Side-chain replacements in a minibinder against N-acetylmuramoyl-L-alanine amidase

The starting design is an 87-residue helical minibinder that rests mainly through its first two helices on the target, N-acetylmuramoyl-L-alanine amidase.

Target sequence: MTRFMKTYAAALSAVICGTIAFSTNAAANESYTVEAGDSLWTIAVDEGVSVQDLQNLNGLSNDEIHPGTQLALPETITNEERDLLAQLVHAEAVGEPYAGKVAVATVVLNRVNDNDFPDSIRGVVYDVTPSGHYAFSPVLDDSIYAQADADSYQAVDEALAFEGQGQGSLFFYNPETAENNWNATRTETITIGSHVFSK

Starting design: MSEDEKLSDEEIELFFGLLVNAIKRENPEKLRDIILVVLELLAKKGQSLESILEYFKEKFGNNENLKEAFEKVIKLFEEVAKEVEKQ

In silico complex, binder last:
Amino acid sequence: MTRFMKTYAAALSAVICGTIAFSTNAAANESYTVEAGDSLWTIAVDEGVSVQDLQNLNGLSNDEIHPGTQLALPETITNEERDLLAQLVHAEAVGEPYAGKVAVATVVLNRVNDNDFPDSIRGVVYDVTPSGHYAFSPVLDDSIYAQADADSYQAVDEALAFEGQGQGSLFFYNPETAENNWNATRTETITIGSHVFSK
Amino acid sequence: MSEDEKLSDEEIELFFGLLVNAIKRENPEKLRDIILVVLELLAKKGQSLESILEYFKEKFGNNENLKEAFEKVIKLFEEVAKEVEKQ
Repeated sequence: MTRFMKTYAAALSAVICGTIAFSTNAAANESYTVEAGDSLWTIAVDEGVSVQDLQNLNGLSNDEIHPGTQLALPETITNEERDLLAQLVHAEAVGEPYAGKVAVATVVLNRVNDNDFPDSIRGVVYDVTPSGHYAFSPVLDDSIYAQADADSYQAVDEALAFEGQGQGSLFFYNPETAENNWNATRTETITIGSHVFSK
Repeated sequence: MSEDEKLSDEEIELFFGLLVNAIKRENPEKLRDIILVVLELLAKKGQSLESILEYFKEKFGNNENLKEAFEKVIKLFEEVAKEVEKQ
């Protein structure tokens, strides 16, 4: 029994990697069993995936799910990317309302998907403008290296859950601390706390 | 400033999602914080609370997974809005 279970686990991993593994390591190789009280939104936040990707992967049109249903989980960002995004949110939005933290994370994710910006979270966070300045001041003053709080991580997971929905903001600034008014000339989308968000 | 534009459907859905998650996490301080932000935005945009609650009802009110959260969201919005009006 014990040797069989150890051999089974090791051999199953090796065999799965050789013959069965490609069927268990295909895209969306994790699943989630729906529990009572779940919604697609709460599952998406808990798993760090987007609601839209979860719907598309599982063929769901009306968001209704039932306990016991198995949902295939889409791919998502790495732990390193999640840590970095949460650190940026923490440094940019400490003391801001929770929805403002989510909006900061959303701006970064929108930039990743926009052709005018780098195509990775790391690329967007460490971006340098044509004028030679960091896009985000926490990179300049090293506050980006501080450990993010729990609300910043949760805000990242909420922003990931929302990813791929609608036309979102690409910029934000604090009008009381901004050194120039270029952001003030853009089409404003929403103001949360001390931040003005724009396209 | 574009103060006369309504919250978009996507923004409304995001805020509803934040509320649903805060309800599941049993986080009343976060719930109140999100509601206050929404009420402030509605006031700035000249948009009625009723219009947002009707959107929630139309979009989410018939989803069996969200029914209890929707009812709680409605009640909390009304309670917080009433408290703000006392000011």

Binder Leu14, Leu18, Ile34 and Val37 cover a largely nonpolar target patch that includes Pro97, Tyr98, Ala99, Val102 and Phe162. Nearby, binder Lys24, Arg25 and Lys30 form salt bridges with target aspartates. All structures and binding effects here are computed, and confirming them would take experiments. Each round modifies the parent, the best design so far.

1. M1T, L14V and E64H are made together. Leu14 lies against target Val102 and Phe162, binder Glu64 grazes the target's own Glu64, and Met1 has no stable contact. The modelled interaction gets much weaker, and no reliable pose emerges. Valine, shorter and less suited to helices, may underfill the patch, but its effect is not isolated.

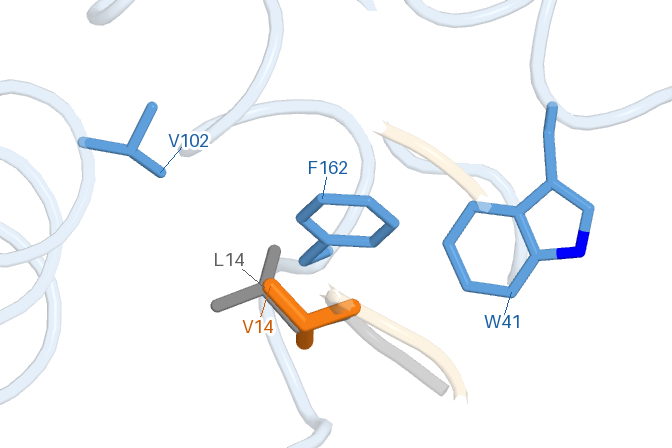
L14V near target Trp41, Val102 and Phe162, with the old side chain gray, the new one orange and target residues blue. The close-ups each come from a single predicted structure, whose polar contacts are dashed; only those that persist from model to model count as bonds in the text.

2. S8T alters a loop residue with no lasting hold on the target. The modelled interaction is essentially unchanged. Threonine finds no partner either.

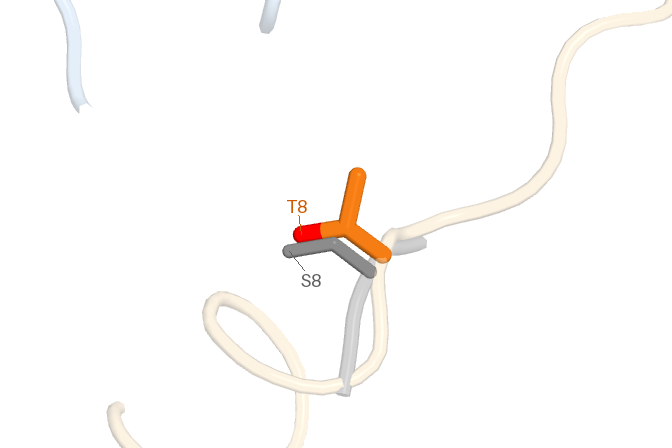
S8T, with no target residue near enough to draw.

3. M1I replaces the first residue, which lies free of the target. The modelled interaction holds steady, probably because isoleucine also stays outside the interface.

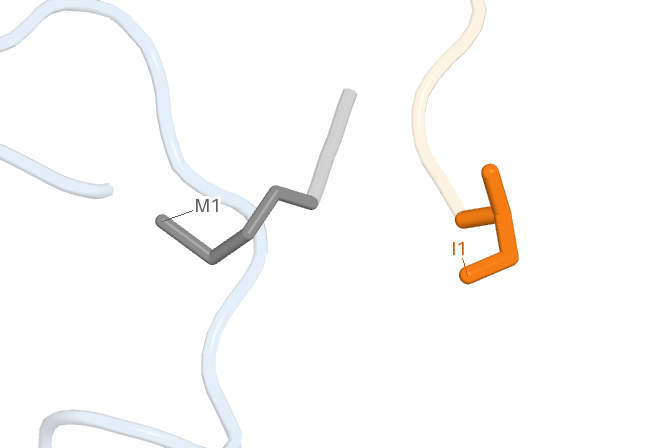
M1I, with the old binder overlaid on the new pose and no target residue nearby.

4. L18Y replaces a leucine nestled against target Ala99, Val102 and Glu158. The modelled interaction weakens sharply. The binder shifts, bringing Tyr18 onto target Glu158 and Phe162, while Leu14, Lys24 and Asp33 lose target Val102, Asp38 and Pro97, respectively. The ring appears too bulky for leucine's place.

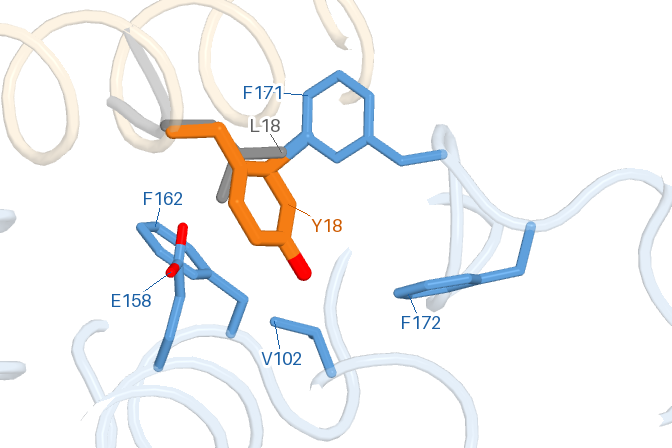
L18Y near target Val102, Glu158 and Phe162, with the old binder overlaid on the new pose.

5. K44L replaces a helix 2 lysine that just reaches target Thr191. The modelled interaction gets weaker. Leucine makes no stable contact. So light a touch hardly explains the loss, though this edge may prefer a long, positively charged side chain.

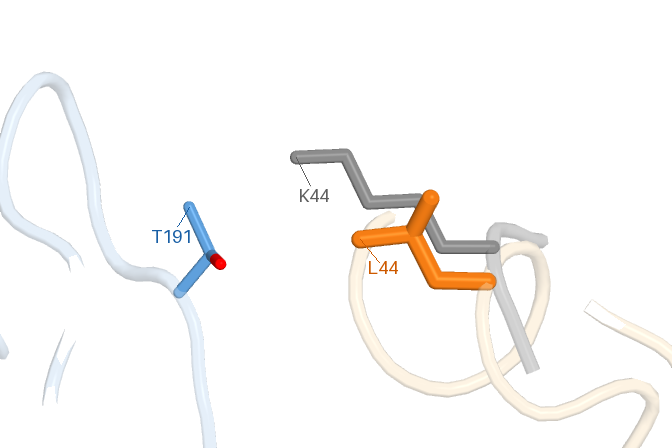
K44L beside target Thr191.

6. V37T swaps a methyl for a hydroxyl where valine rests on target Pro97 and Ile192. The modelled interaction gets stronger, and this variant becomes the parent. Thr37 only brushes target Pro97, Ala99 and Ile192. Binder Glu10 gains target Gln165, while Asn21 and Asn65 lose target Val45 and Ser39. These contacts offer no clear explanation for the gain.

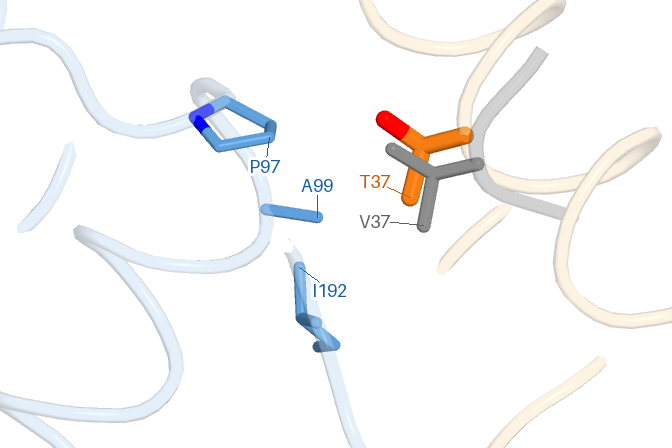
V37T among target Pro97, Ala99 and Ile192.

7. This round combines E3D, I34L and L66I. Ile34 touches target Tyr98, Leu66 touches target Ser39, and Glu3 has no steady partner. The result is a much weaker modelled interaction. The contact partners stay the same and do not explain it, although altered branching might disturb the fit or the binder's own packing.

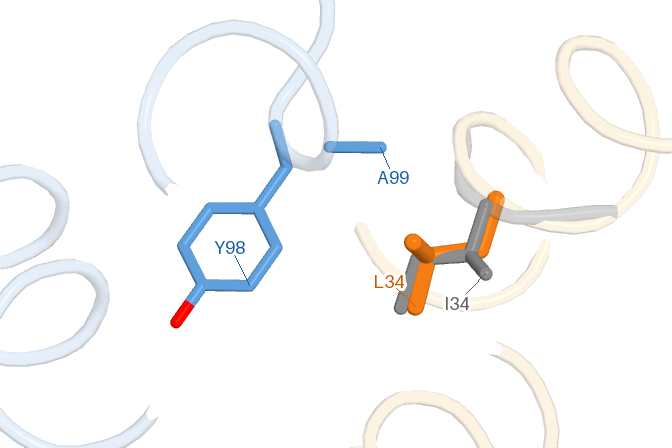
I34L beside target Tyr98 and Ala99.

8. L7A, K30R and L66F come next. Leu7 grazes target Ile190, Lys30 engages target Tyr98, Asp151 and Gln154, and Leu66 meets target Ser39. The modelled interaction becomes far weaker. In a shifted pose, Ala7 loses contact, Arg30 keeps the salt bridge but not the hydrogen bond to target Gln154, and Phe66 reaches target Trp41 as Leu14 leaves it. Added bulk may displace the binder, but no single replacement can be blamed.

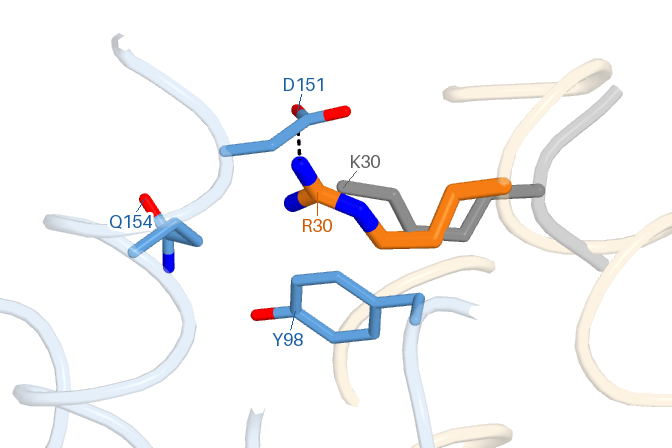
K30R near target Tyr98, Asp151 and Gln154, with the old binder overlaid on the new pose.

9. E10S, F15Y and G17N all fall in helix 1. Glu10 contacts target Gln165 and Gly166, Phe15 rests on target Ala99, and the Gly17 backbone hydrogen-bonds to target Trp41. The modelled interaction strengthens, and all three replacements join V37T in the parent. Ser10 now meets target Phe162, Tyr15 stays on target Ala99, and Leu18 gains target Tyr98. Asn17 keeps the backbone bond and adds packing against target Trp41. A closer fit along the helix may be responsible, though the credit cannot be divided.

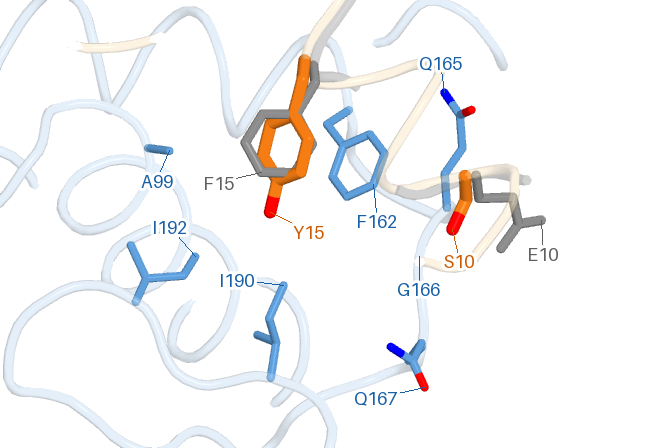
E10S and F15Y near target Ala99, Phe162, Gly166 and Ile190.

10. E3N, N21Y and R25K are combined. Glu3 skims target Glu188, Asn21 hydrogen-bonds to target Glu158, and Arg25 pairs with target Asp46 while lying against target Gln154. The modelled interaction gets much weaker. Tyr21 spreads over target Trp41, Val45, Gln154 and Glu158, while Asn3 and Lys25 hold nothing. The pose shifts, and target Trp41 loses its packing with Leu14 and its hydrogen bond to Asn17. Lysine may be a poor substitute for arginine's longer reach and flat guanidinium group.

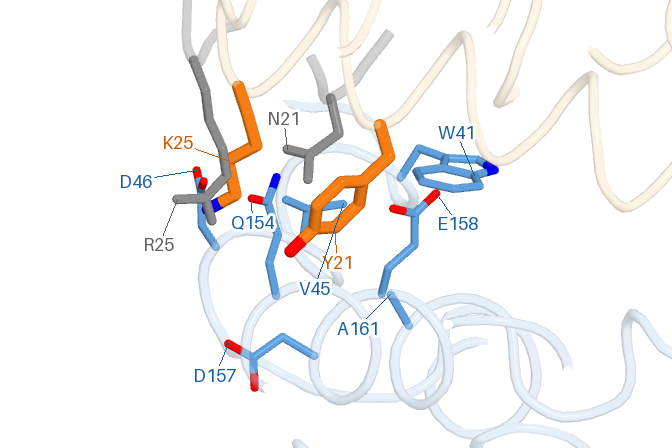
N21Y and R25K near target Trp41, Asp46, Gln154 and Glu158.

11. N21Y is now joined by E11Q and K45R. Asn21 bonds to target Glu158, Glu11 bonds to target Gln167 and touches target Ile190, and Lys45 is unengaged. The modelled interaction stays about level. Tyr21 packs broadly and hydrogen-bonds to target Asp46, Arg45 bonds to the backbone of target Thr189, and Gln11 merely grazes target Ile190. Gains and losses may cancel.

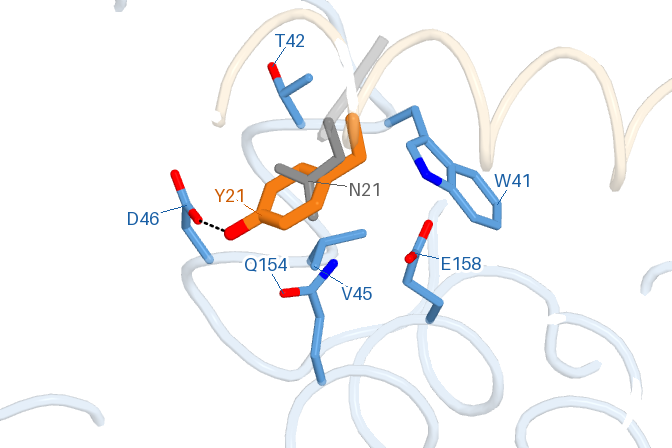
N21Y among target Thr42, Val45, Asp46, Gln154 and Glu158.

12. The replacements are E11Q, L36E and K44R. Glu11 contacts target Gln167 and Ile190, Leu36 has no stable target partner, and Lys44 brushes target Thr191. There is little change in the modelled interaction. Gln11 makes only faint contacts, while Arg44 hydrogen-bonds to the backbone of target Thr191, perhaps offsetting the bond lost at position 11.

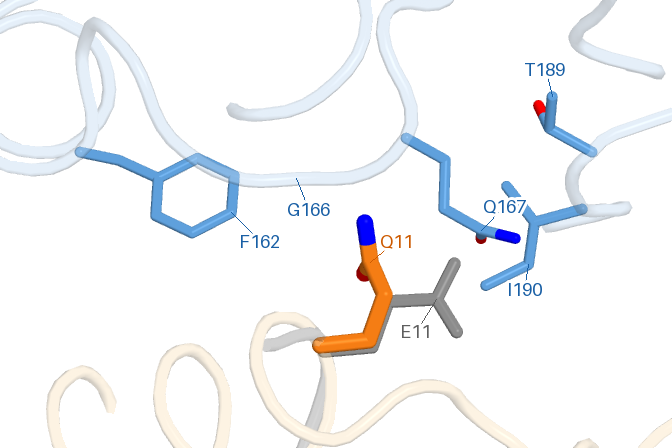
E11Q near target Phe162, Gly166, Gln167 and Ile190.

13. L14A, L18A and R25N shorten three helix 1 side chains. Leu14 covers target Trp41 and Phe162, Leu18 sits among target Tyr98, Ala99, Val102 and Glu158, and Arg25 holds target Asp46 and Gln154. The modelled interaction weakens greatly. The binder adopts a different pose, with Ala14 at target Val128, Gly132 and Tyr134. Removing both leucines probably strips away its nonpolar anchor, and R25N may contribute.

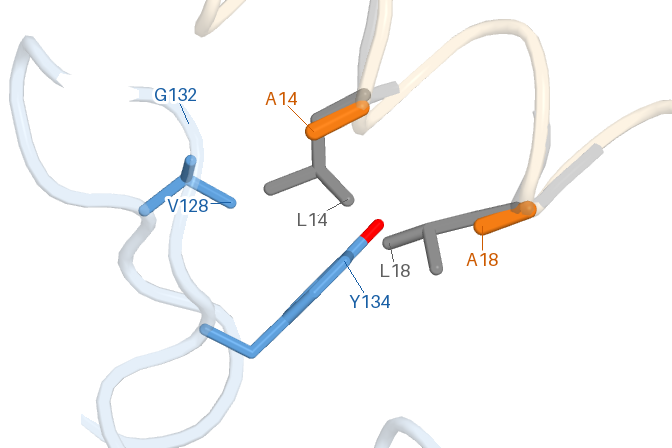
L14A and L18A near target Val128, Gly132 and Tyr134, with the old binder overlaid on the new pose.

14. K30V replaces a lysine that leans on target Tyr98 and pairs with target Asp151. The modelled interaction is about as strong as before. Val30 keeps the packing without the salt bridge. Asn21, Lys24 and Arg25 also lose their bonds to target Glu158, Asp38 and Asp46, respectively. These polar links may add little on balance, perhaps because water competes for them.

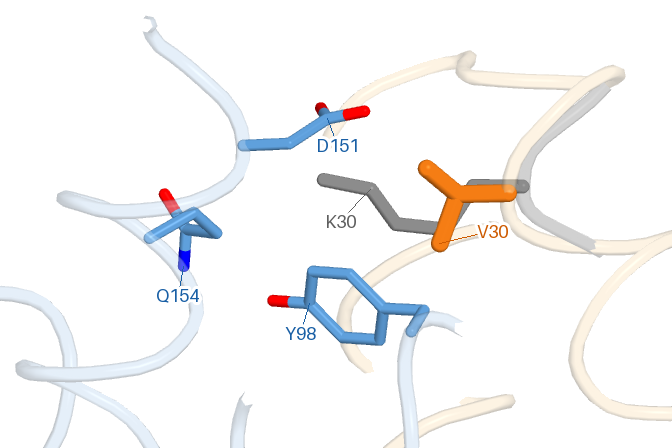
K30V beside target Tyr98, Asp151 and Gln154.

15. E3N alone removes a negative charge in light contact with target Glu188. The modelled interaction shows no real change. Asn3 has no steady partner, and Lys24 again loses target Asp38, suggesting that neither contact matters much.

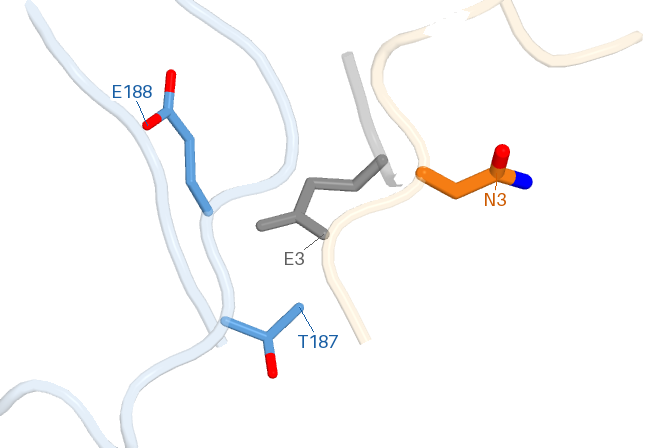
E3N near target Thr187 and Glu188.

16. This round joins N21Y, K44R and K82E. Asn21 bonds to target Glu158, Lys44 skims target Thr191, and Lys82 is off the interface. The modelled interaction remains comparable to the parent's. Tyr21 hydrogen-bonds to target Asp46 and Arg44 to the backbone of target Thr191, while Glu82 stays free. The new bonds may only repay the cost of shedding water.

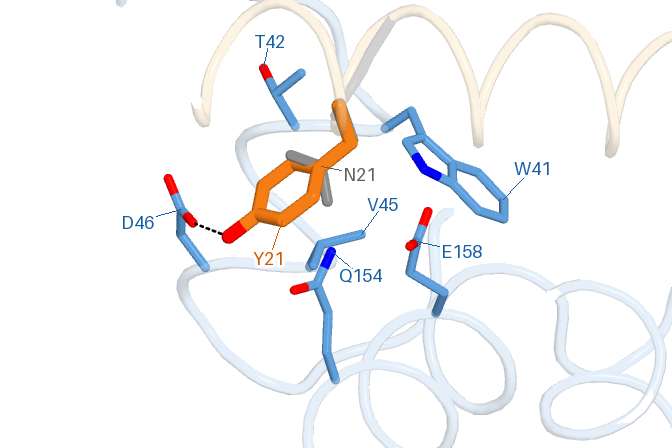
N21Y near target Thr42, Val45, Asp46 and Glu158.

17. E11Q, N21Y and R25K are made together. Glu11 engages target Gln167 and Ile190, Asn21 bonds to target Glu158, and Arg25 meets target Asp46 and Gln154. The modelled interaction gets far weaker, and the binder cannot be placed reliably. Because E11Q and N21Y are tolerated alongside K45R in round 11, R25K is the likely cause, at least next to Tyr21. Losing the salt bridge seems insufficient as an explanation, since round 14 loses it without evident cost.

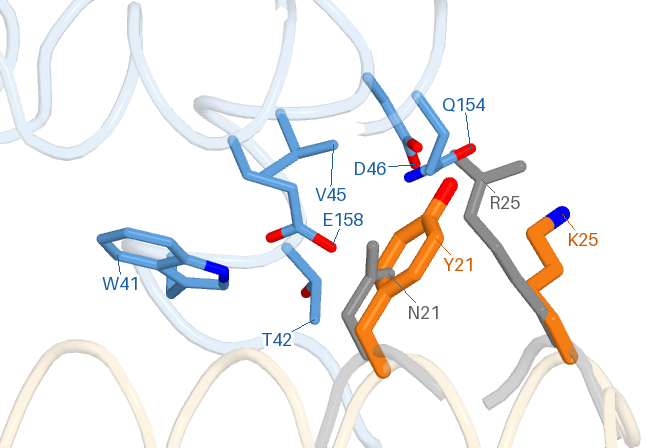
N21Y and R25K near target Asp46, Gln154 and Glu158, with the variant overlaid on the parent's pose.

The best design overall comes from round 9 and carries E10S, F15Y, G17N and V37T. Its interface is modelled with confidence, and its predicted binding is stronger than the starting design's.

Final design: MSEDEKLSDSEIELYFNLLVNAIKRENPEKLRDIILTVLELLAKKGQSLESILEYFKEKFGNNENLKEAFEKVIKLFEEVAKEVEKQ

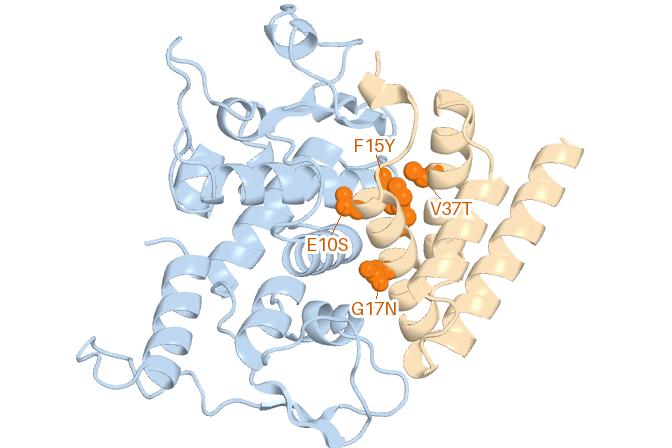
The final complex, with the target pale blue, the binder pale orange and side chains that differ from the start as orange spheres.

The predictions favor a nonpolar core of medium-sized side chains: Leu14 against target Trp41 and Phe162, Leu18 against target Ala99 and Val102, and Ile34 against target Tyr98. Around it, they prefer the small, polar Thr37 beside target Pro97, and Ser10, Tyr15 and Asn17 as a set. At the rim, they favor keeping Arg25 near target Asp46 and Gln154, and lysine or arginine at binder position 44. Position 21 accepts asparagine or tyrosine while Arg25 is present, and position 30 accepts lysine or valine. The predictions disfavor tyrosine at 18 and leucine at 44. On the less certain evidence of combined replacements, they also argue against shrinking the core leucines or reshaping Ile34 and Leu66.